Client: The target is a biotin-requiring enzyme from Peptococcus, possibly just one domain of it.

Target sequence: MTTLQMPQLSDDMTEALLCAWLVDEGAHFSAGEALYEVETDKVVAQIEADHAGTLLRQLAEAGEPVPCGADVAEVRYDDR

Starting antibody Fv, numbered sequentially along each chain: VH: EVQLQQSGPELVKPGASVKMSCKASGYTFKTLRIHWVKQKPGQGLEWIGFIIIGNGVIKYNEKFKGKATLTSDKSSSTAYMELSSLTSKDSAVYYCARNKPLSLELAYWGQGTTLTVSS VL: DVLMTQTPLSLPVSLGDQASISCRSSQSLVDINGHNRLEWYLQKPGQSPKLLIYKASNRASGVPDRFSGSGSGTDFTLKISRVEAEDLGVYYCFQGLYFPFTFGGGTKLEIK

Consultant: Every structure and binding outcome here is a computer prediction, and none has been measured.

Client: What happens in the first trial, with heavy chain (HC) mutations T31V/V57I?

Consultant: The modelled interaction gets stronger, and this becomes the working design. In CDR-H1, HC T31 only grazes target A20, whereas valine sits against A20 and L22. In CDR-H2, the longer isoleucine keeps target L17 and reaches C19. HC K59 also gains a hydrogen bond to the target T40 backbone. Fuller nonpolar contact probably helps, though this trial cannot separate the mutations.

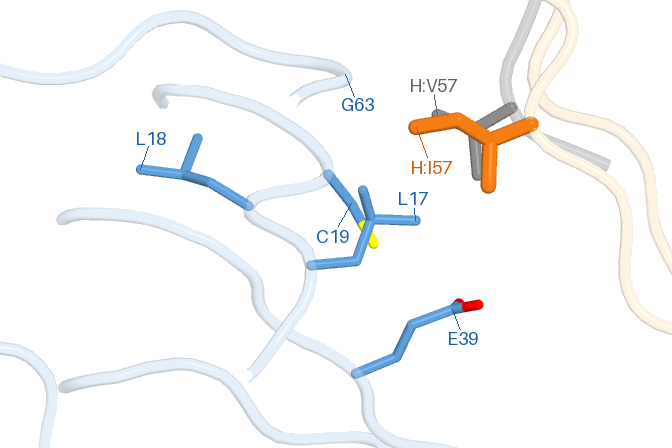
HC V57I near target L17 and C19, with the old side chain gray, the new one orange and target residues blue. Here and below, any dashes link polar atoms that lie close in one sampled model; some don't hold up in repeat predictions, and the text doesn't count them.

Client: What about L97H in the light chain (LC)?

Consultant: It is predicted to strengthen binding and joins the working design. LC L97, in CDR-L3, makes a backbone-to-backbone hydrogen bond with target V44. Histidine keeps it, adds a side-chain hydrogen bond to that backbone and rests against target V43. A ring that can both pack and hydrogen-bond seems to suit this exposed strand edge.

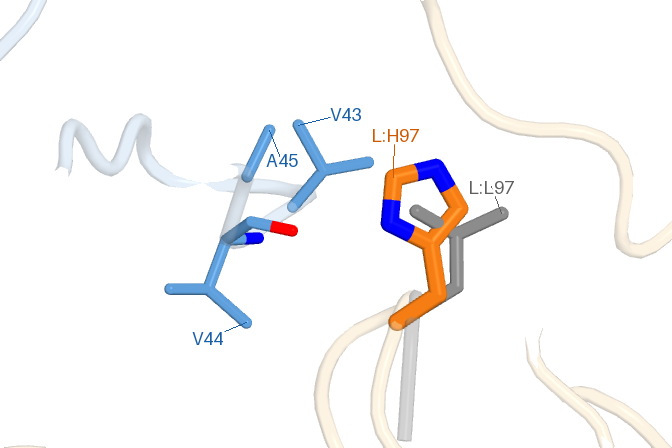
LC L97H beside target V43, V44 and A45.

Client: How does HC R33N/L102V fare?

Consultant: It is expected to hurt, so we keep the working design. HC R33, in CDR-H1, forms a salt bridge with target E37, which neutral asparagine reduces to a hydrogen bond. In CDR-H3, the shorter valine loses leucine's contact with target L22 and only skims A34 and Q46. Either loss could be responsible.

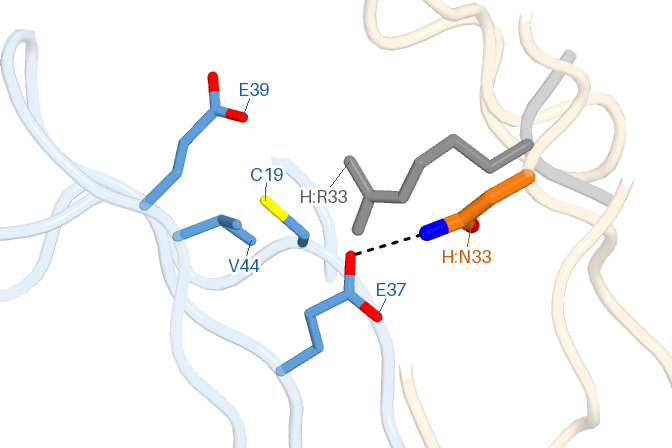
HC R33N with target E37, E39 and V44.

Client: And HC F50I with LC N33S?

Consultant: The modelled interaction gets much weaker, and the pair is dropped. LC N33, in CDR-L1, hydrogen-bonds to the backbone of target Q46 and E48 and lies against E48. Serine keeps only the Q46 bond, perhaps because it is too short to span both. HC F50 in CDR-H2 merely brushes target E39 and isoleucine makes no lasting contact, but removing the ring might disturb neighboring binder residues.

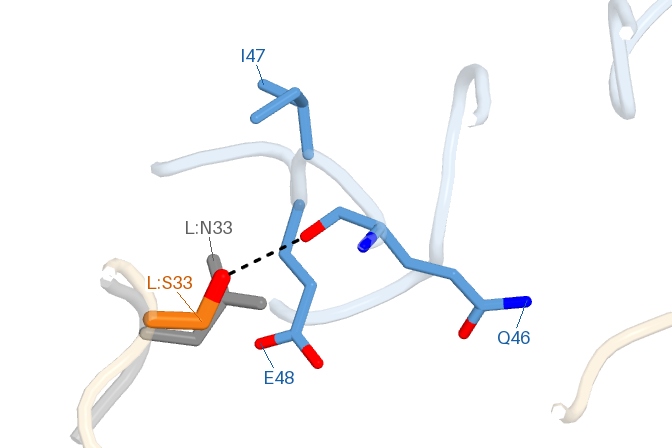
LC N33S alongside target Q46, I47 and E48.

Client: What does HC R33L with LC F99N do?

Consultant: The prediction is strongly deleterious, so neither is kept. Leucine cannot replace the salt bridge from HC R33 to target E37. LC F99, in CDR-L3, covers target E39, K42, V43 and V44. Asparagine gives up that coverage, though it retains the backbone bond with K42 and adds a hydrogen bond to the D41 backbone. A charge pair and a broad contact vanish together, so the cause is unresolved.

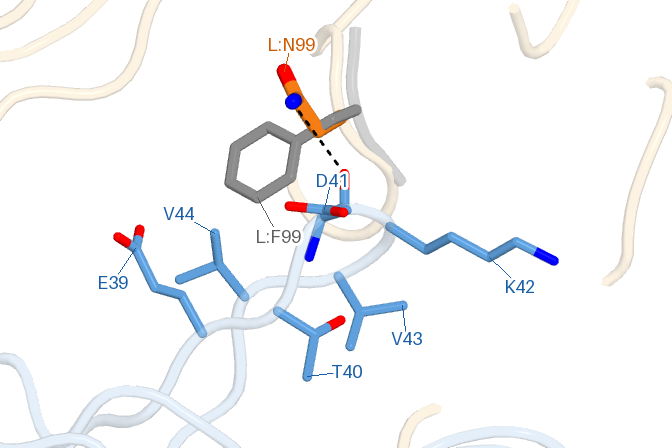
LC F99N by the target stretch from E39 to V44.

Client: What comes of HC L102F/L106I?

Consultant: This pair is expected to help, and both mutations enter the working design. HC L102 leans on target L22, while phenylalanine instead hydrogen-bonds through its backbone to target Q46. Nearby, HC L104 gains contact with target E37 and V44. HC position 106 has no persistent target contact before or after. CDR-H3 may be settling into a better fit, but either mutation could cause that.

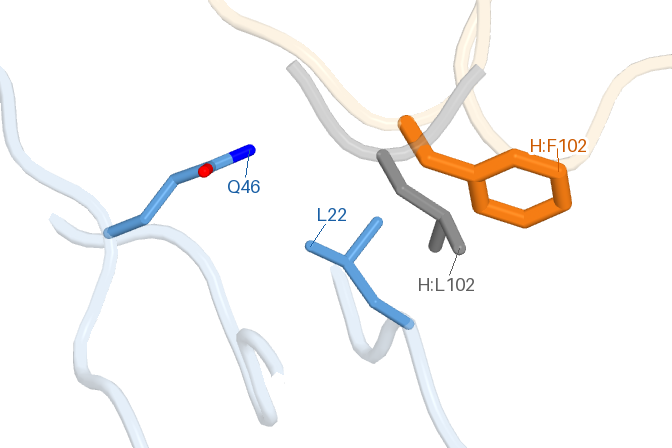
HC L102F with target L22 and Q46.

Client: Suppose we revert with HC V31T?

Consultant: That is predicted to be neutral, and valine stays. Threonine loosens the contact with target A20, while HC F102 picks up target L22. This suggests HC V57I mattered more in the first trial, although the surrounding design has since changed.

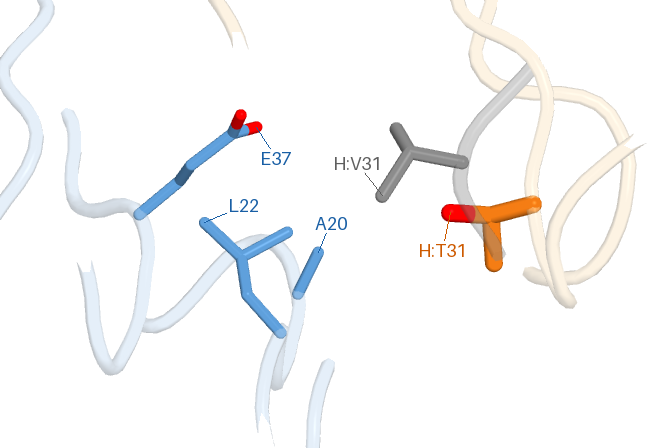
HC V31T near target A20, L22 and E37.

Client: How about HC I57Y with LC R37N?

Consultant: Binding is predicted to weaken, so the working design stands. Tyrosine keeps target L17 but trades C19 for contact and a hydrogen bond with E39. Meanwhile HC K59 loses its salt bridge to E39, so the bulky ring may be displacing a better partner. LC R37 in CDR-L1 only grazes target V44 and asparagine loses even that, a change that could also contribute.

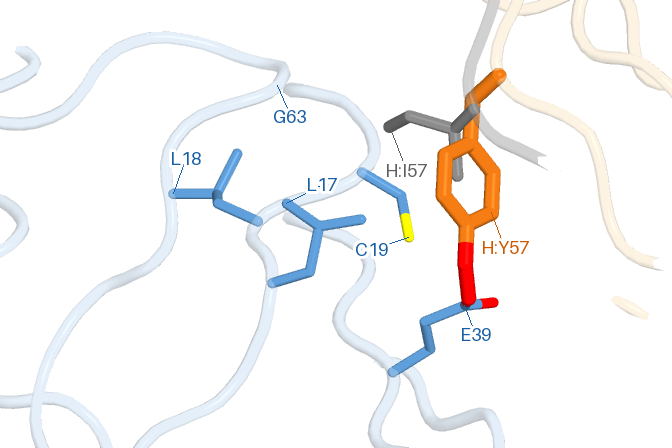
HC I57Y among target L17, C19 and E39.

Client: What is the effect of HC F102Y?

Consultant: The modelled interaction is essentially unchanged, and we keep phenylalanine. Tyrosine preserves the backbone hydrogen bond to target Q46 and rests on L22. Either aromatic ring seems acceptable, with no evident benefit from the hydroxyl.

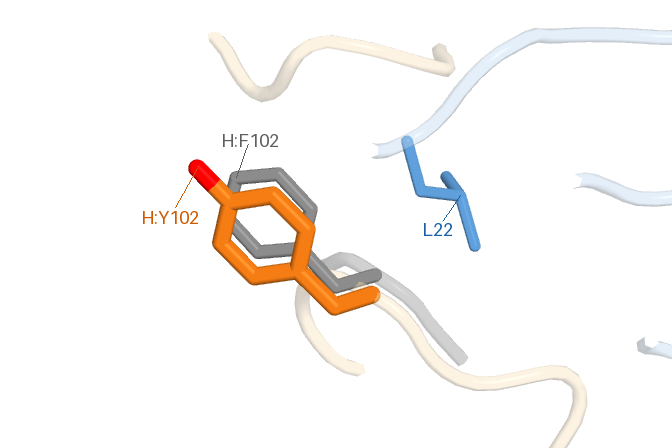
HC F102Y next to target L22.

Client: And HC N55Q with LC I32M?

Consultant: Predicted binding stays about level, so neither is adopted. HC N55, in CDR-H2, hydrogen-bonds to the target C19 backbone, while the longer glutamine lies against A62 instead. In CDR-L1, methionine keeps isoleucine's contacts with target P7 and L9 and extends to I47. Both sites may be tolerant, or a gain may offset a loss.

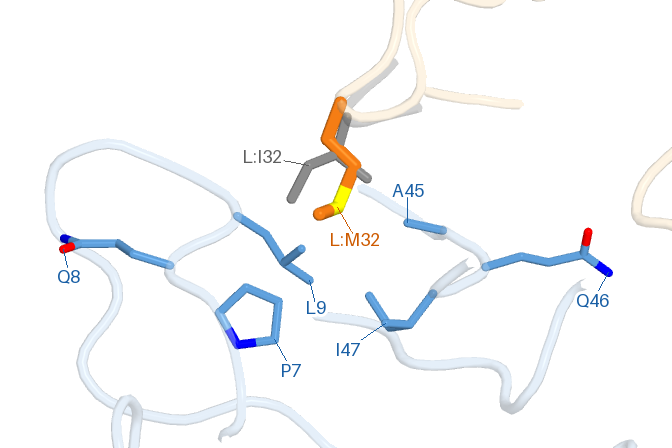
LC I32M facing target P7, L9 and I47.

Client: What happens with HC I52N and LC N33R?

Consultant: They are expected to hurt badly and are discarded. Arginine forms salt bridges with target E48 and D50 but gives up the hydrogen bonds from LC N33 to the Q46 and E48 backbone. In CDR-H2, asparagine loses the faint contact of HC I52 with target C19, and HC K30 slips off target L22. The new charge pairs seem unable to repay these losses, whichever mutation costs more.

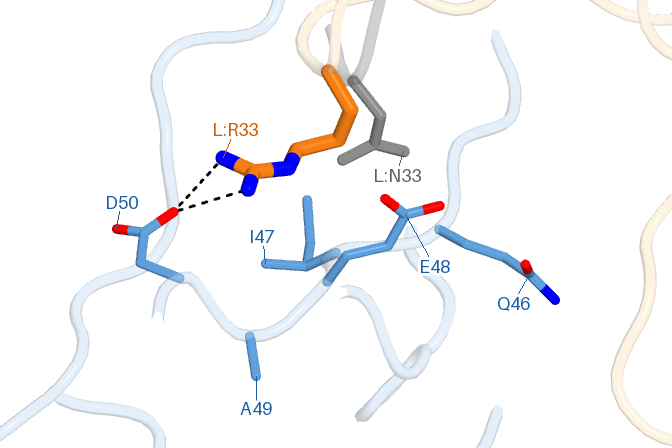
LC N33R with target Q46, E48 and D50.

Client: What about LC Y98M?

Consultant: The predicted effect is neutral, and tyrosine remains. This CDR-L3 ring lies against target V43, whereas methionine only skims K42 and V43. LC H35 gains some contact with target E48. The ring's packing therefore looks dispensable.

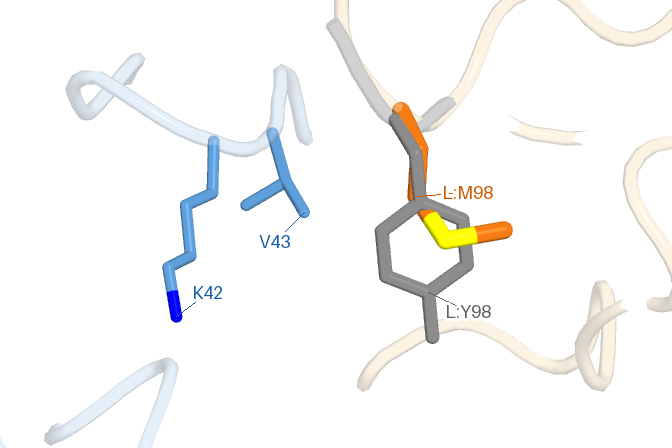
LC Y98M beside target K42 and V43.

Client: How does LC G96S/F99S turn out?

Consultant: There is no real change in the modelled interaction, and we leave the working design alone. At LC 96, glycine and serine both just brush target V44. Serine at LC 99 loses target E39, V43 and V44 but keeps its contact and backbone bond with K42, while HC K59 moves against V44. The large ring appears replaceable here, which points toward HC R33L in the earlier loss without clearing LC F99N.

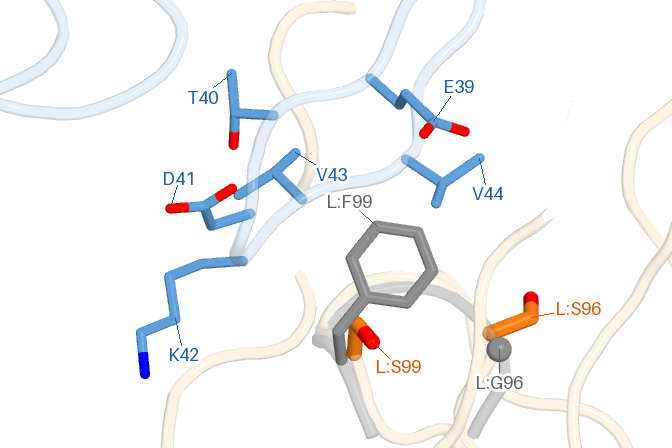
LC G96S/F99S by the target stretch from E39 to V44.

Client: And HC K30Y with LC F99L?

Consultant: This is predicted to be neutral and is not carried forward. HC K30, in CDR-H1, touches target L22 and forms a salt bridge with D24. Tyrosine loses both and hardly reaches W21. Leucine at LC 99 keeps target K42 and V44, including the K42 backbone bond. HC K59 loses its bond to target T40, but HC R33 gains a salt bridge to target E39 and HC F50 meets target V44, which may compensate.

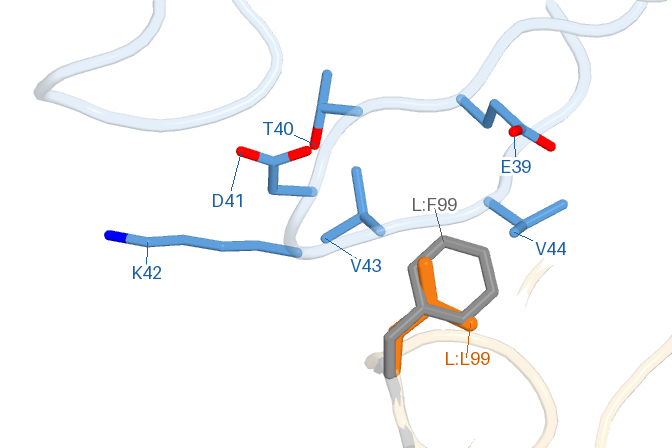
LC F99L near target K42, V43 and V44.

Client: What does LC I32V/N33P do?

Consultant: The modelled interaction weakens, so the pair is set aside. The smaller valine keeps target L9 but loses P7. Proline still lies against target E48 but cannot donate hydrogen bonds to the Q46 and E48 backbone. Every replacement of LC N33 loses the E48 backbone bond and accompanies weaker predicted binding, though always with a second mutation present.

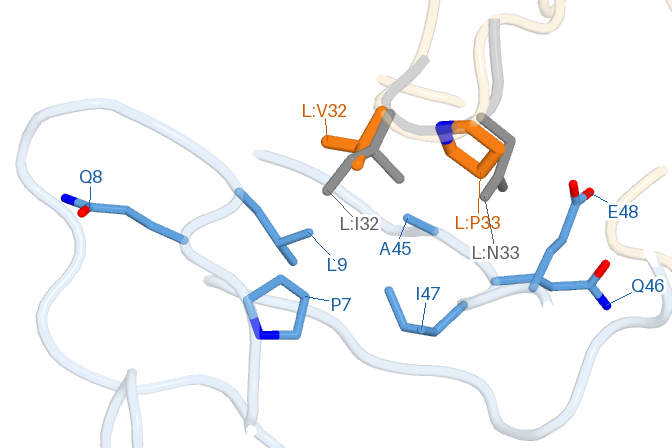
LC I32V/N33P with target P7, L9, Q46 and E48.

Client: How about HC R33P?

Consultant: It is predicted to be deleterious, and arginine stays. Proline makes no sustained target contact, so the salt bridge to target E37 disappears. HC K30 also loses target L22 and D24, and HC V31 loses target A20, suggesting that proline distorts CDR-H1. The result fits the losses with HC R33N and R33L, although loop shape may matter here as well as charge.

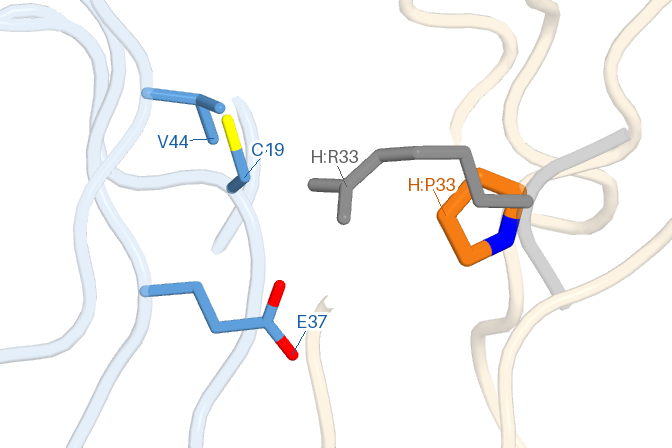
HC R33P with target C19, E37 and V44.

Client: Which design comes out best overall?

Consultant: The working design with HC T31V/V57I/L102F/L106I and LC L97H. It is predicted to bind far more strongly than the start, and its modelled interface is a confident one.

Its sequence: VH: EVQLQQSGPELVKPGASVKMSCKASGYTFKVLRIHWVKQKPGQGLEWIGFIIIGNGIIKYNEKFKGKATLTSDKSSSTAYMELSSLTSKDSAVYYCARNKPFSLEIAYWGQGTTLTVSS VL: DVLMTQTPLSLPVSLGDQASISCRSSQSLVDINGHNRLEWYLQKPGQSPKLLIYKASNRASGVPDRFSGSGSGTDFTLKISRVEAEDLGVYYCFQGHYFPFTFGGGTKLEIK

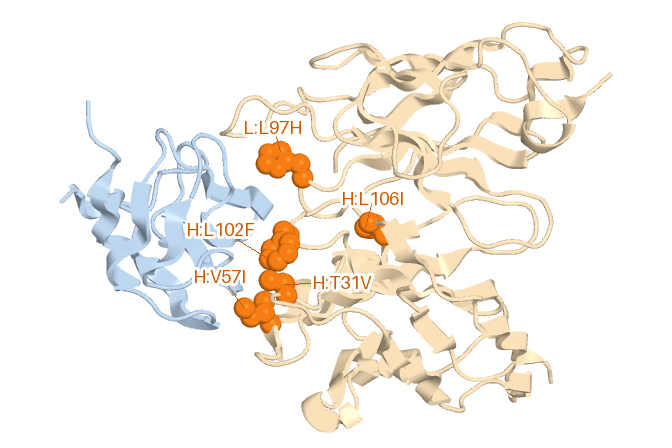
The whole final complex, with the target pale blue, the binder pale orange and side chains that differ from the start as orange spheres.

Client: So what does this target want from a binder?

Consultant: The predictions favor hydrogen bonds to the exposed target backbone from K42 to E48. That means histidine at LC 97 for V44, asparagine at LC 33 for Q46 and E48, and the main chain of LC 99 for K42. They also favor positive partners for target E37 and E39, namely arginine at HC 33 and lysine at HC 59.

Around these, they favor medium-sized nonpolar side chains: isoleucine at HC 57 for target L17 and C19, leucine at HC 104 for target V44 to Q46, and isoleucine or methionine at LC 32 for target P7 and L9. Phenylalanine or tyrosine suits HC 102, both tested with isoleucine at HC 106. Side chains at HC 30, 31 and 55 and LC 98 and 99 look more forgiving.

The predictions argue against removing the charge at HC 33, replacing LC N33 or crowding target E39 with tyrosine at HC 57. Changes at HC F50, HC I52 and LC R37 also call for caution. Apart from HC R33P, all these warnings rest on paired mutations.